# Substitutions in a minibinder against peptide-methionine (S)-S-oxide reductase

The target is peptide-methionine (S)-S-oxide reductase from Bacteroidota.

Target sequence: MTKKIGFGGGCHWCTEAYFQSLKGVEKVEQGWISAVTPNEAFSEAVIVHYNEHVIALDILISIHLHTHASTKNHSFREKYRSAVYIFDSTIEATKDIIAAQQKDFKELIITQVLPFKAFKKNSEKQQNYFKKHKEGHFCQKYISPKLQWIEKEYLNYFKPIK

Starting binder: DPDKEFAGLSLDEFARRYAQQAARRFAANGFTDAARQINRLASDPNFTQSKYNELARRLEDEGDPKFMDLSGSIDPPFH

Computed backbone of the complex, before any changes:
């Protein structure tokens, strides 16, 4: 049984790689998400398809909160809206998951829970960015260190991106 | 630090200034057509962050791997 969840907050090349590194994540679609009013502007995001019996939503959310600046309301939040995008009516349960994670953060988590509206998938040229370009400067500087952190902190869920 | 350098600007004016800086970096690395397109957009009085994001997306789709790596590397430090 496959569930869907959206994540935004940092570069979608980075976010794609983080979720592709997890057991139980079956597909990651890289692109731009629009949410219901007032968050209709398209913002960088991924859609994660996961097997809830292998990896639970609270683990996915925890990784997302720790792999982007989830407590910073910086000037690029229109391009990099910090959010979990839901495809069903579990908005309150998802908010509770985020609230339960607050103890791990010194500052207030600003990540929103937003109902999905639309998705613009990036071209195949951009999909699987880390897999295609892992030796490049961007991947080595910004993605690989976070993948190493995920491996260390979530070892039971980690699978290398081949 | 763009948030310190551009403090007090609207999100659109912040993005305009950032785009101008990005264009200089692209030009310095030989991507002069990309820099020209960004500067043309940044000069538009109707500039918005959304318009810049759409241009950046198109340029990355059309770019070679060297352009994509540079473009990603000069994106905001708030990944």
């Amino acid at each position: 049984m496959t569930k869907k969840i959206g994540f935004g907050g940092g570069c979608h090349w980075c976010t794609e790689a983080y979720f592709q590194s997890l057991k139980g994540v079956e597909k990651v679609e890289q692109g731009w998400i629009s949410a219901v009013t007032p968050n209709e502007a398209f913002s960088e995001a991924v859609i994660v398809h996961y097997n809830e019996h292998v990896i639970a939503l609270d683990i996915l959310i925890s990784i997302h909160l720790h792999t982007h600046a989830s407590t910073k309301n910086h000037s690029f939040r229109e391009k990099y809206r910090s959010a979990v995008y839901i495809f069903d009516s579990t908005i309150e349960a998802t908010k509770d998951i985020i609230a339960a994670q607050q103890k791990d953060f010194k500052e207030l988590i600003i990540t929103q829970v937003l109902p999905f509206k639309a998705f613009k998938k990036n071209s195949e040229k951009q999909q699987n960015y880390f897999k295609k370009h892992k030796e490049g400067h961007f991947c080595q500087k910004y993605i690989s260190p976070k993948l190493q952190w995920i491996e260390k902190e979530y070892l039971n869920y980690f699978k290398p991106i081949k | 630090d763009p948030d310190k350098e551009f403090a007090g600007l609207s999100l659109d004016e912040f993005a305009r200034r950032y785009a101008q800086q990005a264009a200089r970096r692209f030009a310095a690395n030989g991507f002069t057509d990309a820099a020209r397109q960004i500067n043309r957009l940044a000069s538009d009085p109707n500039f918005t962050q959304s318009k810049y994001n759409e241009l950046a997306r198109r340029l990355e789709d059309e770019g070679d791997p060297k352009f994509m790596d540079l473009s990603g590397s000069i994106d905001p430090p708030f990944h």

All structures and binding changes here are computed predictions, not measurements.

1. Binder D69 hydrogen-bonds to the backbone of target H137 and F138. What does D69W do? Predicted affinity is about unchanged, so the starting design remains the parent, the best design so far. W69 rests against target F138 and the pose shifts: binder contacts with target W13, Y129 and H133 are lost, while others form with K120 and E78. These gains and losses may cancel.

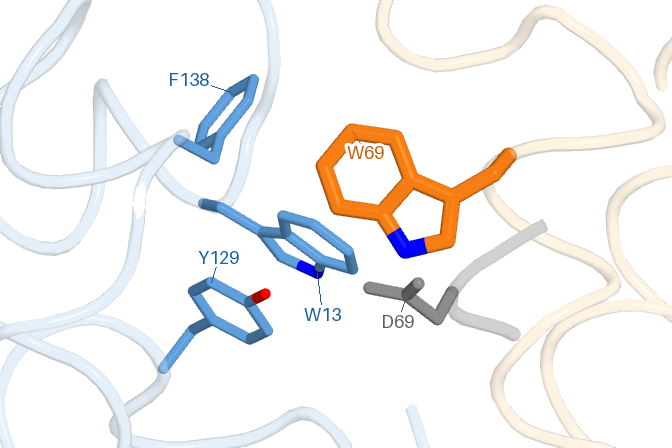
D69W near target W13, Y129 and F138, with the old binder laid onto the new pose, the old side chain gray, the new one orange and target residues blue. In every panel, a dashed line is a polar contact in that particular model; some don't hold up in repeat predictions, and the text doesn't count them.

2. Binder N53 lies against target W32 and K79, and binder F78 against target H74 and F76. How does N53D+F78L fare? It ranks far lower than the parent. No reliable binding pose emerges, so contacts cannot show whether the added charge, the lost ring or both are responsible.

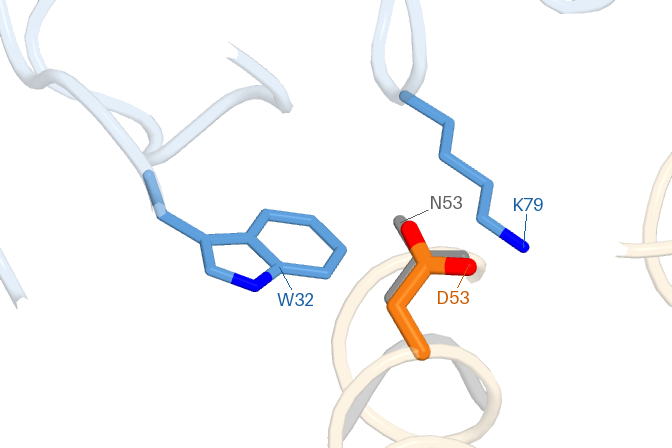
N53D beside target W32 and K79, with the variant laid onto the parent's pose.

3. Binder L11 touches target S75, while binder D75 forms a salt bridge with target K79 and a hydrogen bond with Y80, close to the like-charged E44. What follows from L11T+D75V? The modelled interface deteriorates. T11 hardly reaches target S75, and V75 trades polar bonds for packing against target F76, K79 and Y80. Valine may be too small to repay that trade, though L11T could also be the cause.

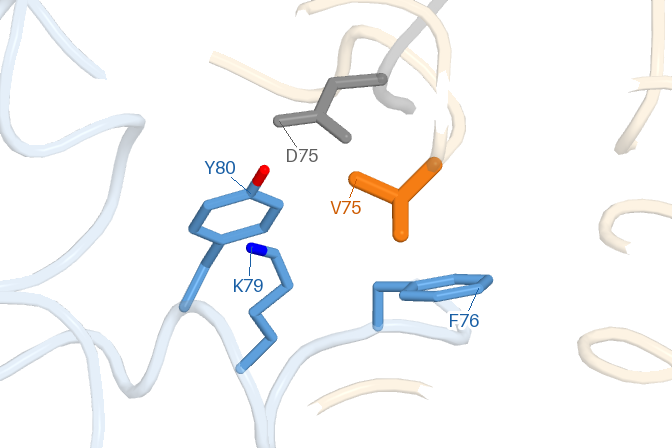
D75V with target F76, K79 and Y80.

4. Binder D75 bonds to target K79 and Y80 but sits near the acidic E44. What happens with D75W alone? Predicted affinity increases greatly, and this variant becomes the parent. W75 packs against target F76, K79 and Y80, and binder F78 gains contact with target Y80 and a backbone hydrogen bond to H74. The broad indole probably covers this patch more fully than valine can, while also removing the repulsion.

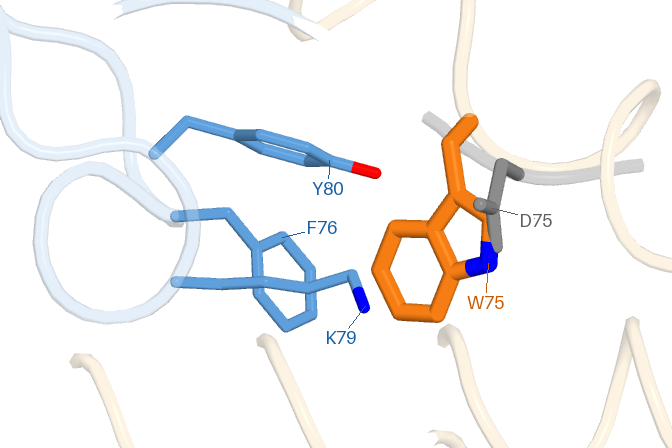
D75W with target F76, K79 and Y80.

5. Binder S50 hydrogen-bonds to target E78, and binder M68 touches target W13, K125 and Y129. Where does S50R+M68N rank? It is about level with the parent and is not kept. R50 forms a salt bridge with target E78, while N68 exchanges contact with target K125 for a hydrogen bond to Q126. The new interactions seem worth about as much as the old.

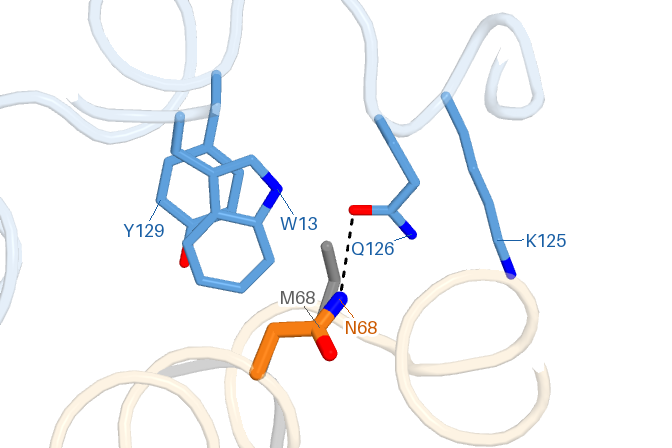
M68N among target W13, K125, Q126 and Y129.

6. Binder D3 hydrogen-bonds to target S75, and binder H79 sits among target G10, C11, Y80 and F138. What is the effect of D3E+H79F? The pair is predicted to improve binding, and both substitutions are carried forward. E3 also reaches target H74 and the S75 backbone. F79 exchanges target G10 for C14 and keeps a backbone hydrogen bond with A69. Longer reach or a more nonpolar ring could explain the gain, but neither is isolated.

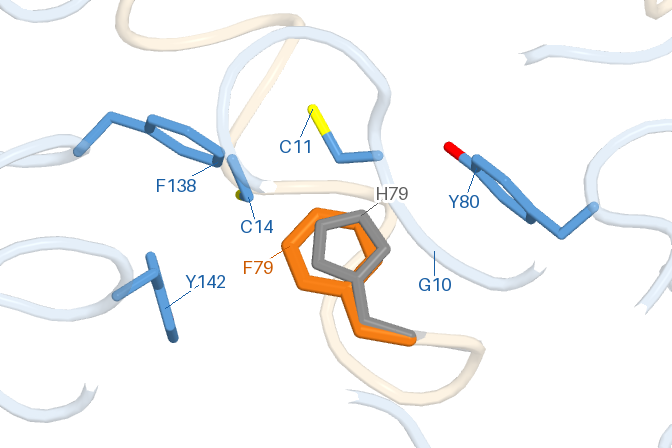
H79F among target G10, C11, C14, Y80, F138 and Y142.

7. Binder N53 now touches only target K79, and binder P76 touches target Y142. How does N53I+P76S compare? It scores above the parent and replaces it. I53 spans target W32, E78 and K79, while S76 adds a hydrogen bond to target Y142. Isoleucine plausibly suits the indole and the carbon stems of the charged side chains, though the serine may contribute as well.

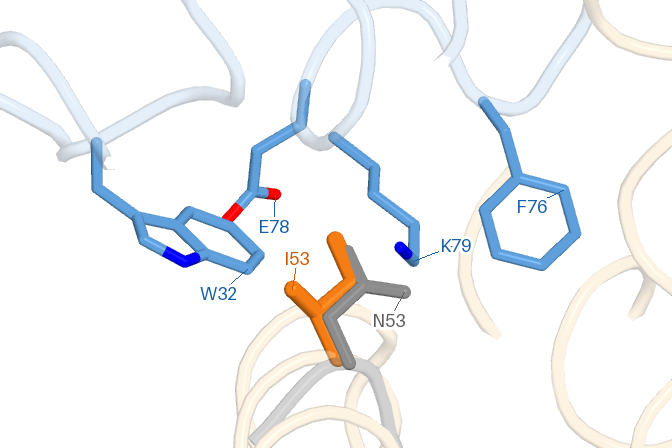
N53I with target W32, F76, E78 and K79.

8. Binder R57 leans on target W32. What does R57E bring? Predicted affinity decreases sharply, and the binder can no longer be placed with confidence. Arginine can stack favorably on an indole ring, so a shorter, negative side chain may forfeit that interaction.

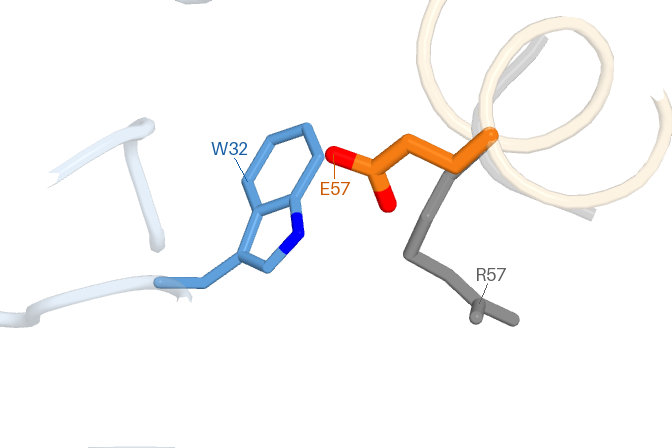
R57E beside target W32, with the variant laid onto the parent's pose.

9. Binder S73 only grazes target H137, F138 and Y142. How does S73H perform? It ranks lower than the parent. H73 does pack against target F138 and Y142, so the contacts do not explain the decline; more contact need not mean a better design.

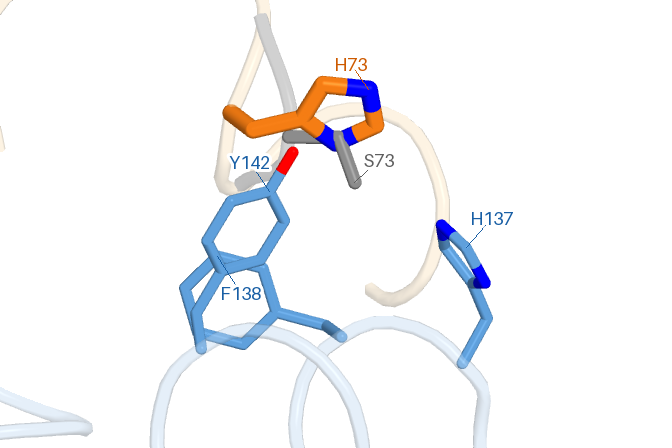
S73H near target H137, F138 and Y142.

10. Binder S73 skims target H137, F138 and Y142, while binder F79 meets target C11, C14, Y80, F138 and Y142. What comes of S73T+F79H? The modelled interface holds steady, and the parent stays. T73 remains marginal, and H79 gives up target C14 and Y142 but touches G10 and hydrogen-bonds to Y80. Either ring appears acceptable here, hinting that D3E matters in trial 6.

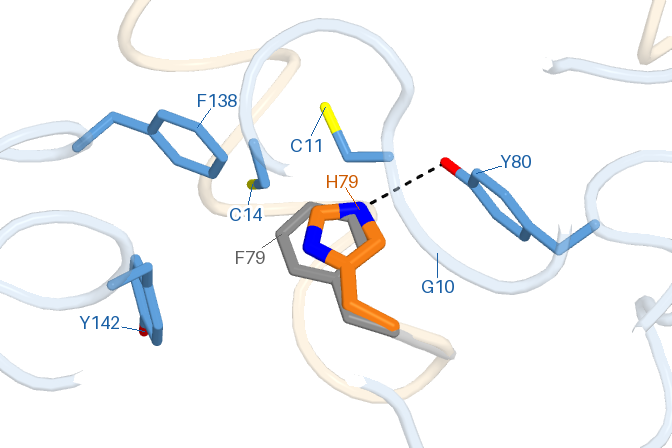
F79H among target G10, C11, C14, Y80, F138 and Y142.

11. Binder R57 contacts target W32, and the backbone of binder G63 hydrogen-bonds to target K125. What is predicted for R57N+G63E? The pair scores far below the parent. N57 still touches target W32 and bonds to K79, and E63 forms a salt bridge with target K125. However, binder I53 loses target W32, and binder D61 loses its bonds to target S123 and K125. Shortening the arginine or replacing the flexible loop glycine may unsettle these neighbors.

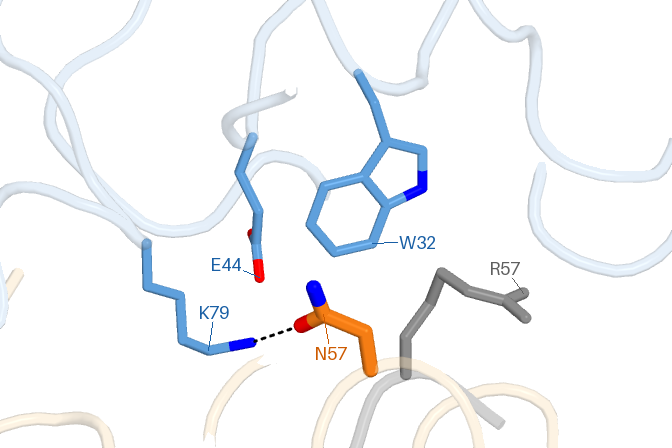
R57N with target W32, E44 and K79.

12. Binder W75 covers target F76, K79 and Y80, and binder F79 occupies the pocket around target C11. How does W75F+F79Q turn out? Predicted affinity stays about the same, and neither substitution is kept. F75 covers the same residues, while Q79 loses much of the packing but hydrogen-bonds to the backbone of target C11 and keeps the A69 bond. A smaller aromatic seems adequate at binder position 75, and polar bonding may offset lost packing at 79.

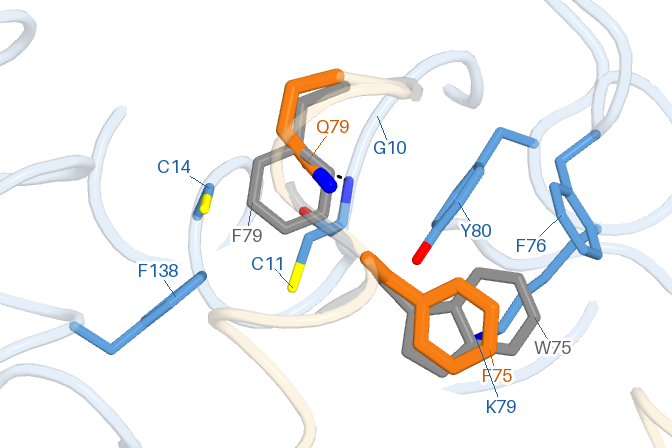
W75F+F79Q with target G10, C11, C14, F76, K79, Y80 and F138.

13. Binder F78 nestles against target H74, F76 and Y80, with a backbone hydrogen bond to H74. What does F78V do? It is predicted to impair binding severely. V78 loses all those contacts and touches only target Y142. A short, branched side chain probably cannot bridge the aromatic cluster as a phenyl ring does.

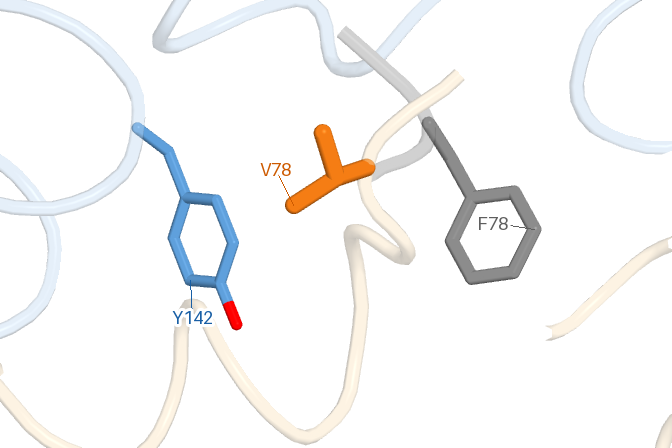
F78V near target Y142, with the old binder laid onto the new pose.

14. Binder E3 touches target H74 and bonds to both the side chain and backbone of S75, while binder A15 touches target F76. Where does E3S+A15S land? It scores below the parent. S3 retains only the side-chain bond to target S75, and S15 still meets target F76. Shorter reach, or a hydroxyl placed against a nonpolar ring, may account for the drop.

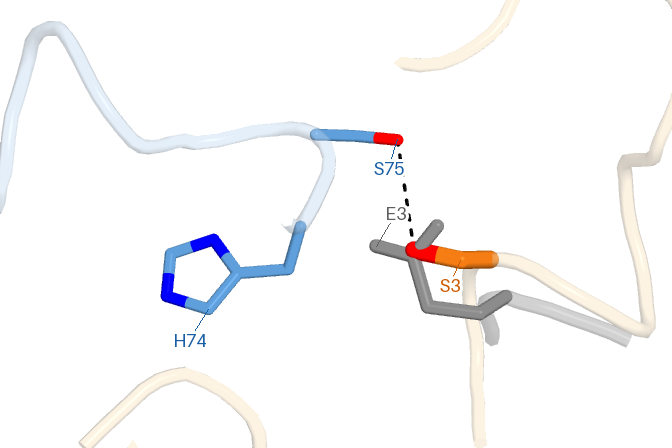
E3S with target H74 and S75.

15. Binder E62 makes only glancing contact with target K125. Does E62H matter? The variant ranks about even with the parent, which is retained. H62 is just as peripheral, and although nearby contacts rearrange, this side chain seems to contribute little.

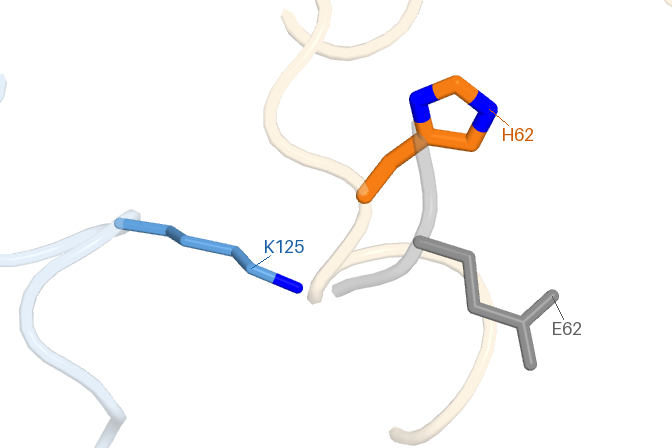
E62H near target K125.

16. Binder G63 bonds through its backbone to target K125, and binder P65 rests on target H133. What results from G63E+P65H? The modelled interface deteriorates greatly, leaving no dependable pose to inspect. Glycine and proline may shape the turn into the binder's helix 5. G63E also features in trial 11, which makes it suspect, but it is not tested alone.

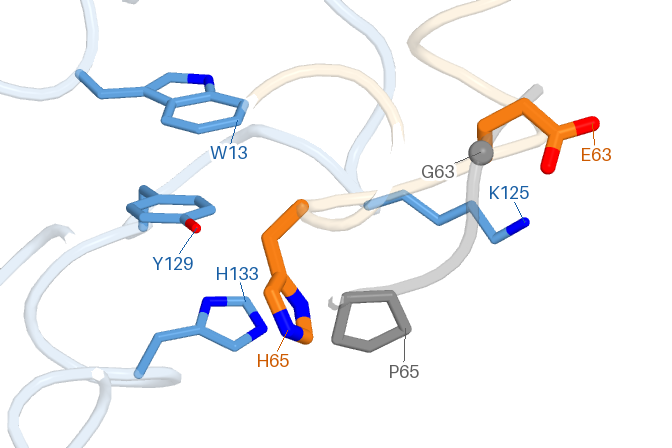
G63E+P65H with target W13, K125, Y129 and H133.

17. Binder E3 engages target H74 and S75, and binder Q49 bonds to the target's S75 backbone and touches F76. How does E3Y+Q49Y fare? Predicted affinity decreases. Y3 keeps only target H74, while Y49 spreads over target F76, E78 and K79 and bonds to the K79 backbone. Both positions lose their bonds to target S75, and binder S50 loses its bond to target E78, which probably outweighs the added packing.

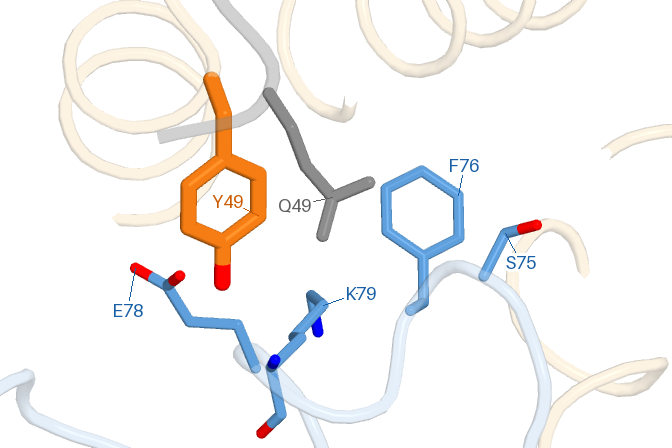
Q49Y with target S75, F76, E78 and K79.

18. Binder I53 lies across target W32, E78 and K79, and binder F79 fills the pocket around target C11. What happens with I53M+F79K? The variant ranks far lower than the parent. M53 loses target E78, and the new lysine scarcely meets target C11, C14 and Y142 and lacks the backbone bond to A69. The cost of burying a charge in this largely nonpolar pocket is a likely cause, though I53M may share the blame.

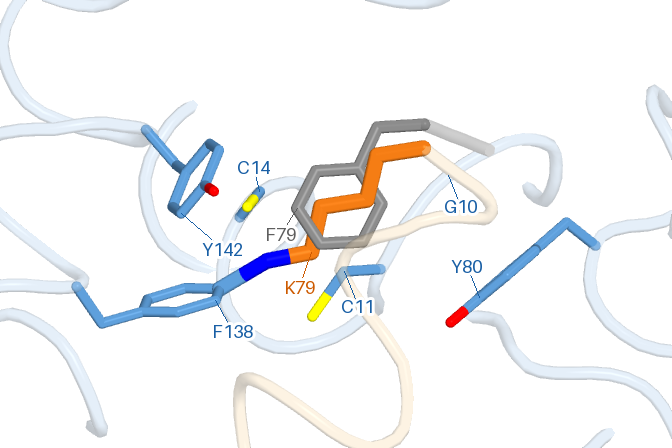
F79K with target G10, C11, C14, Y80, F138 and Y142.

The best design overall is the parent from trial 7. It carries D3E+N53I+D75W+P76S+H79F and ranks far higher than the start, with a confidently predicted interface.

Final binder: DPEKEFAGLSLDEFARRYAQQAARRFAANGFTDAARQINRLASDPNFTQSKYIELARRLEDEGDPKFMDLSGSIWSPFF

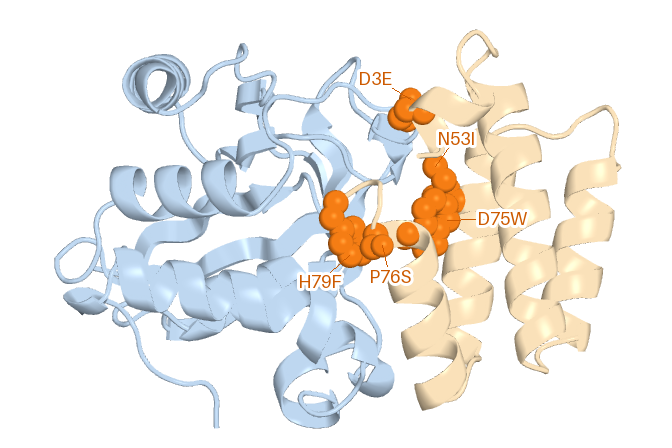
The final complex, with the target pale blue, the binder pale orange and the side chains that differ from the start as orange spheres.

The predictions favor, above all, aromatic side chains on the target surface formed by H74, F76, K79 and Y80: tryptophan, or apparently phenylalanine, at binder position 75, and phenylalanine at 78. They also favor binder R57 against target W32. Paired substitutions give less direct support for isoleucine at binder position 53, glutamate at 3 to reach target S75, and serine at binder position 76 to bond with target Y142. Binder position 79 appears to accept phenylalanine, histidine or glutamine, each of which keeps the backbone bond to target A69.

In the binder, the predictions argue against aspartate at 75, valine at 78, glutamate at 57 and histidine at 73. With less certainty, they also disfavor lysine at 79, replacing G63 or P65, and trading hydrogen bonds to target S75 for extra bulk.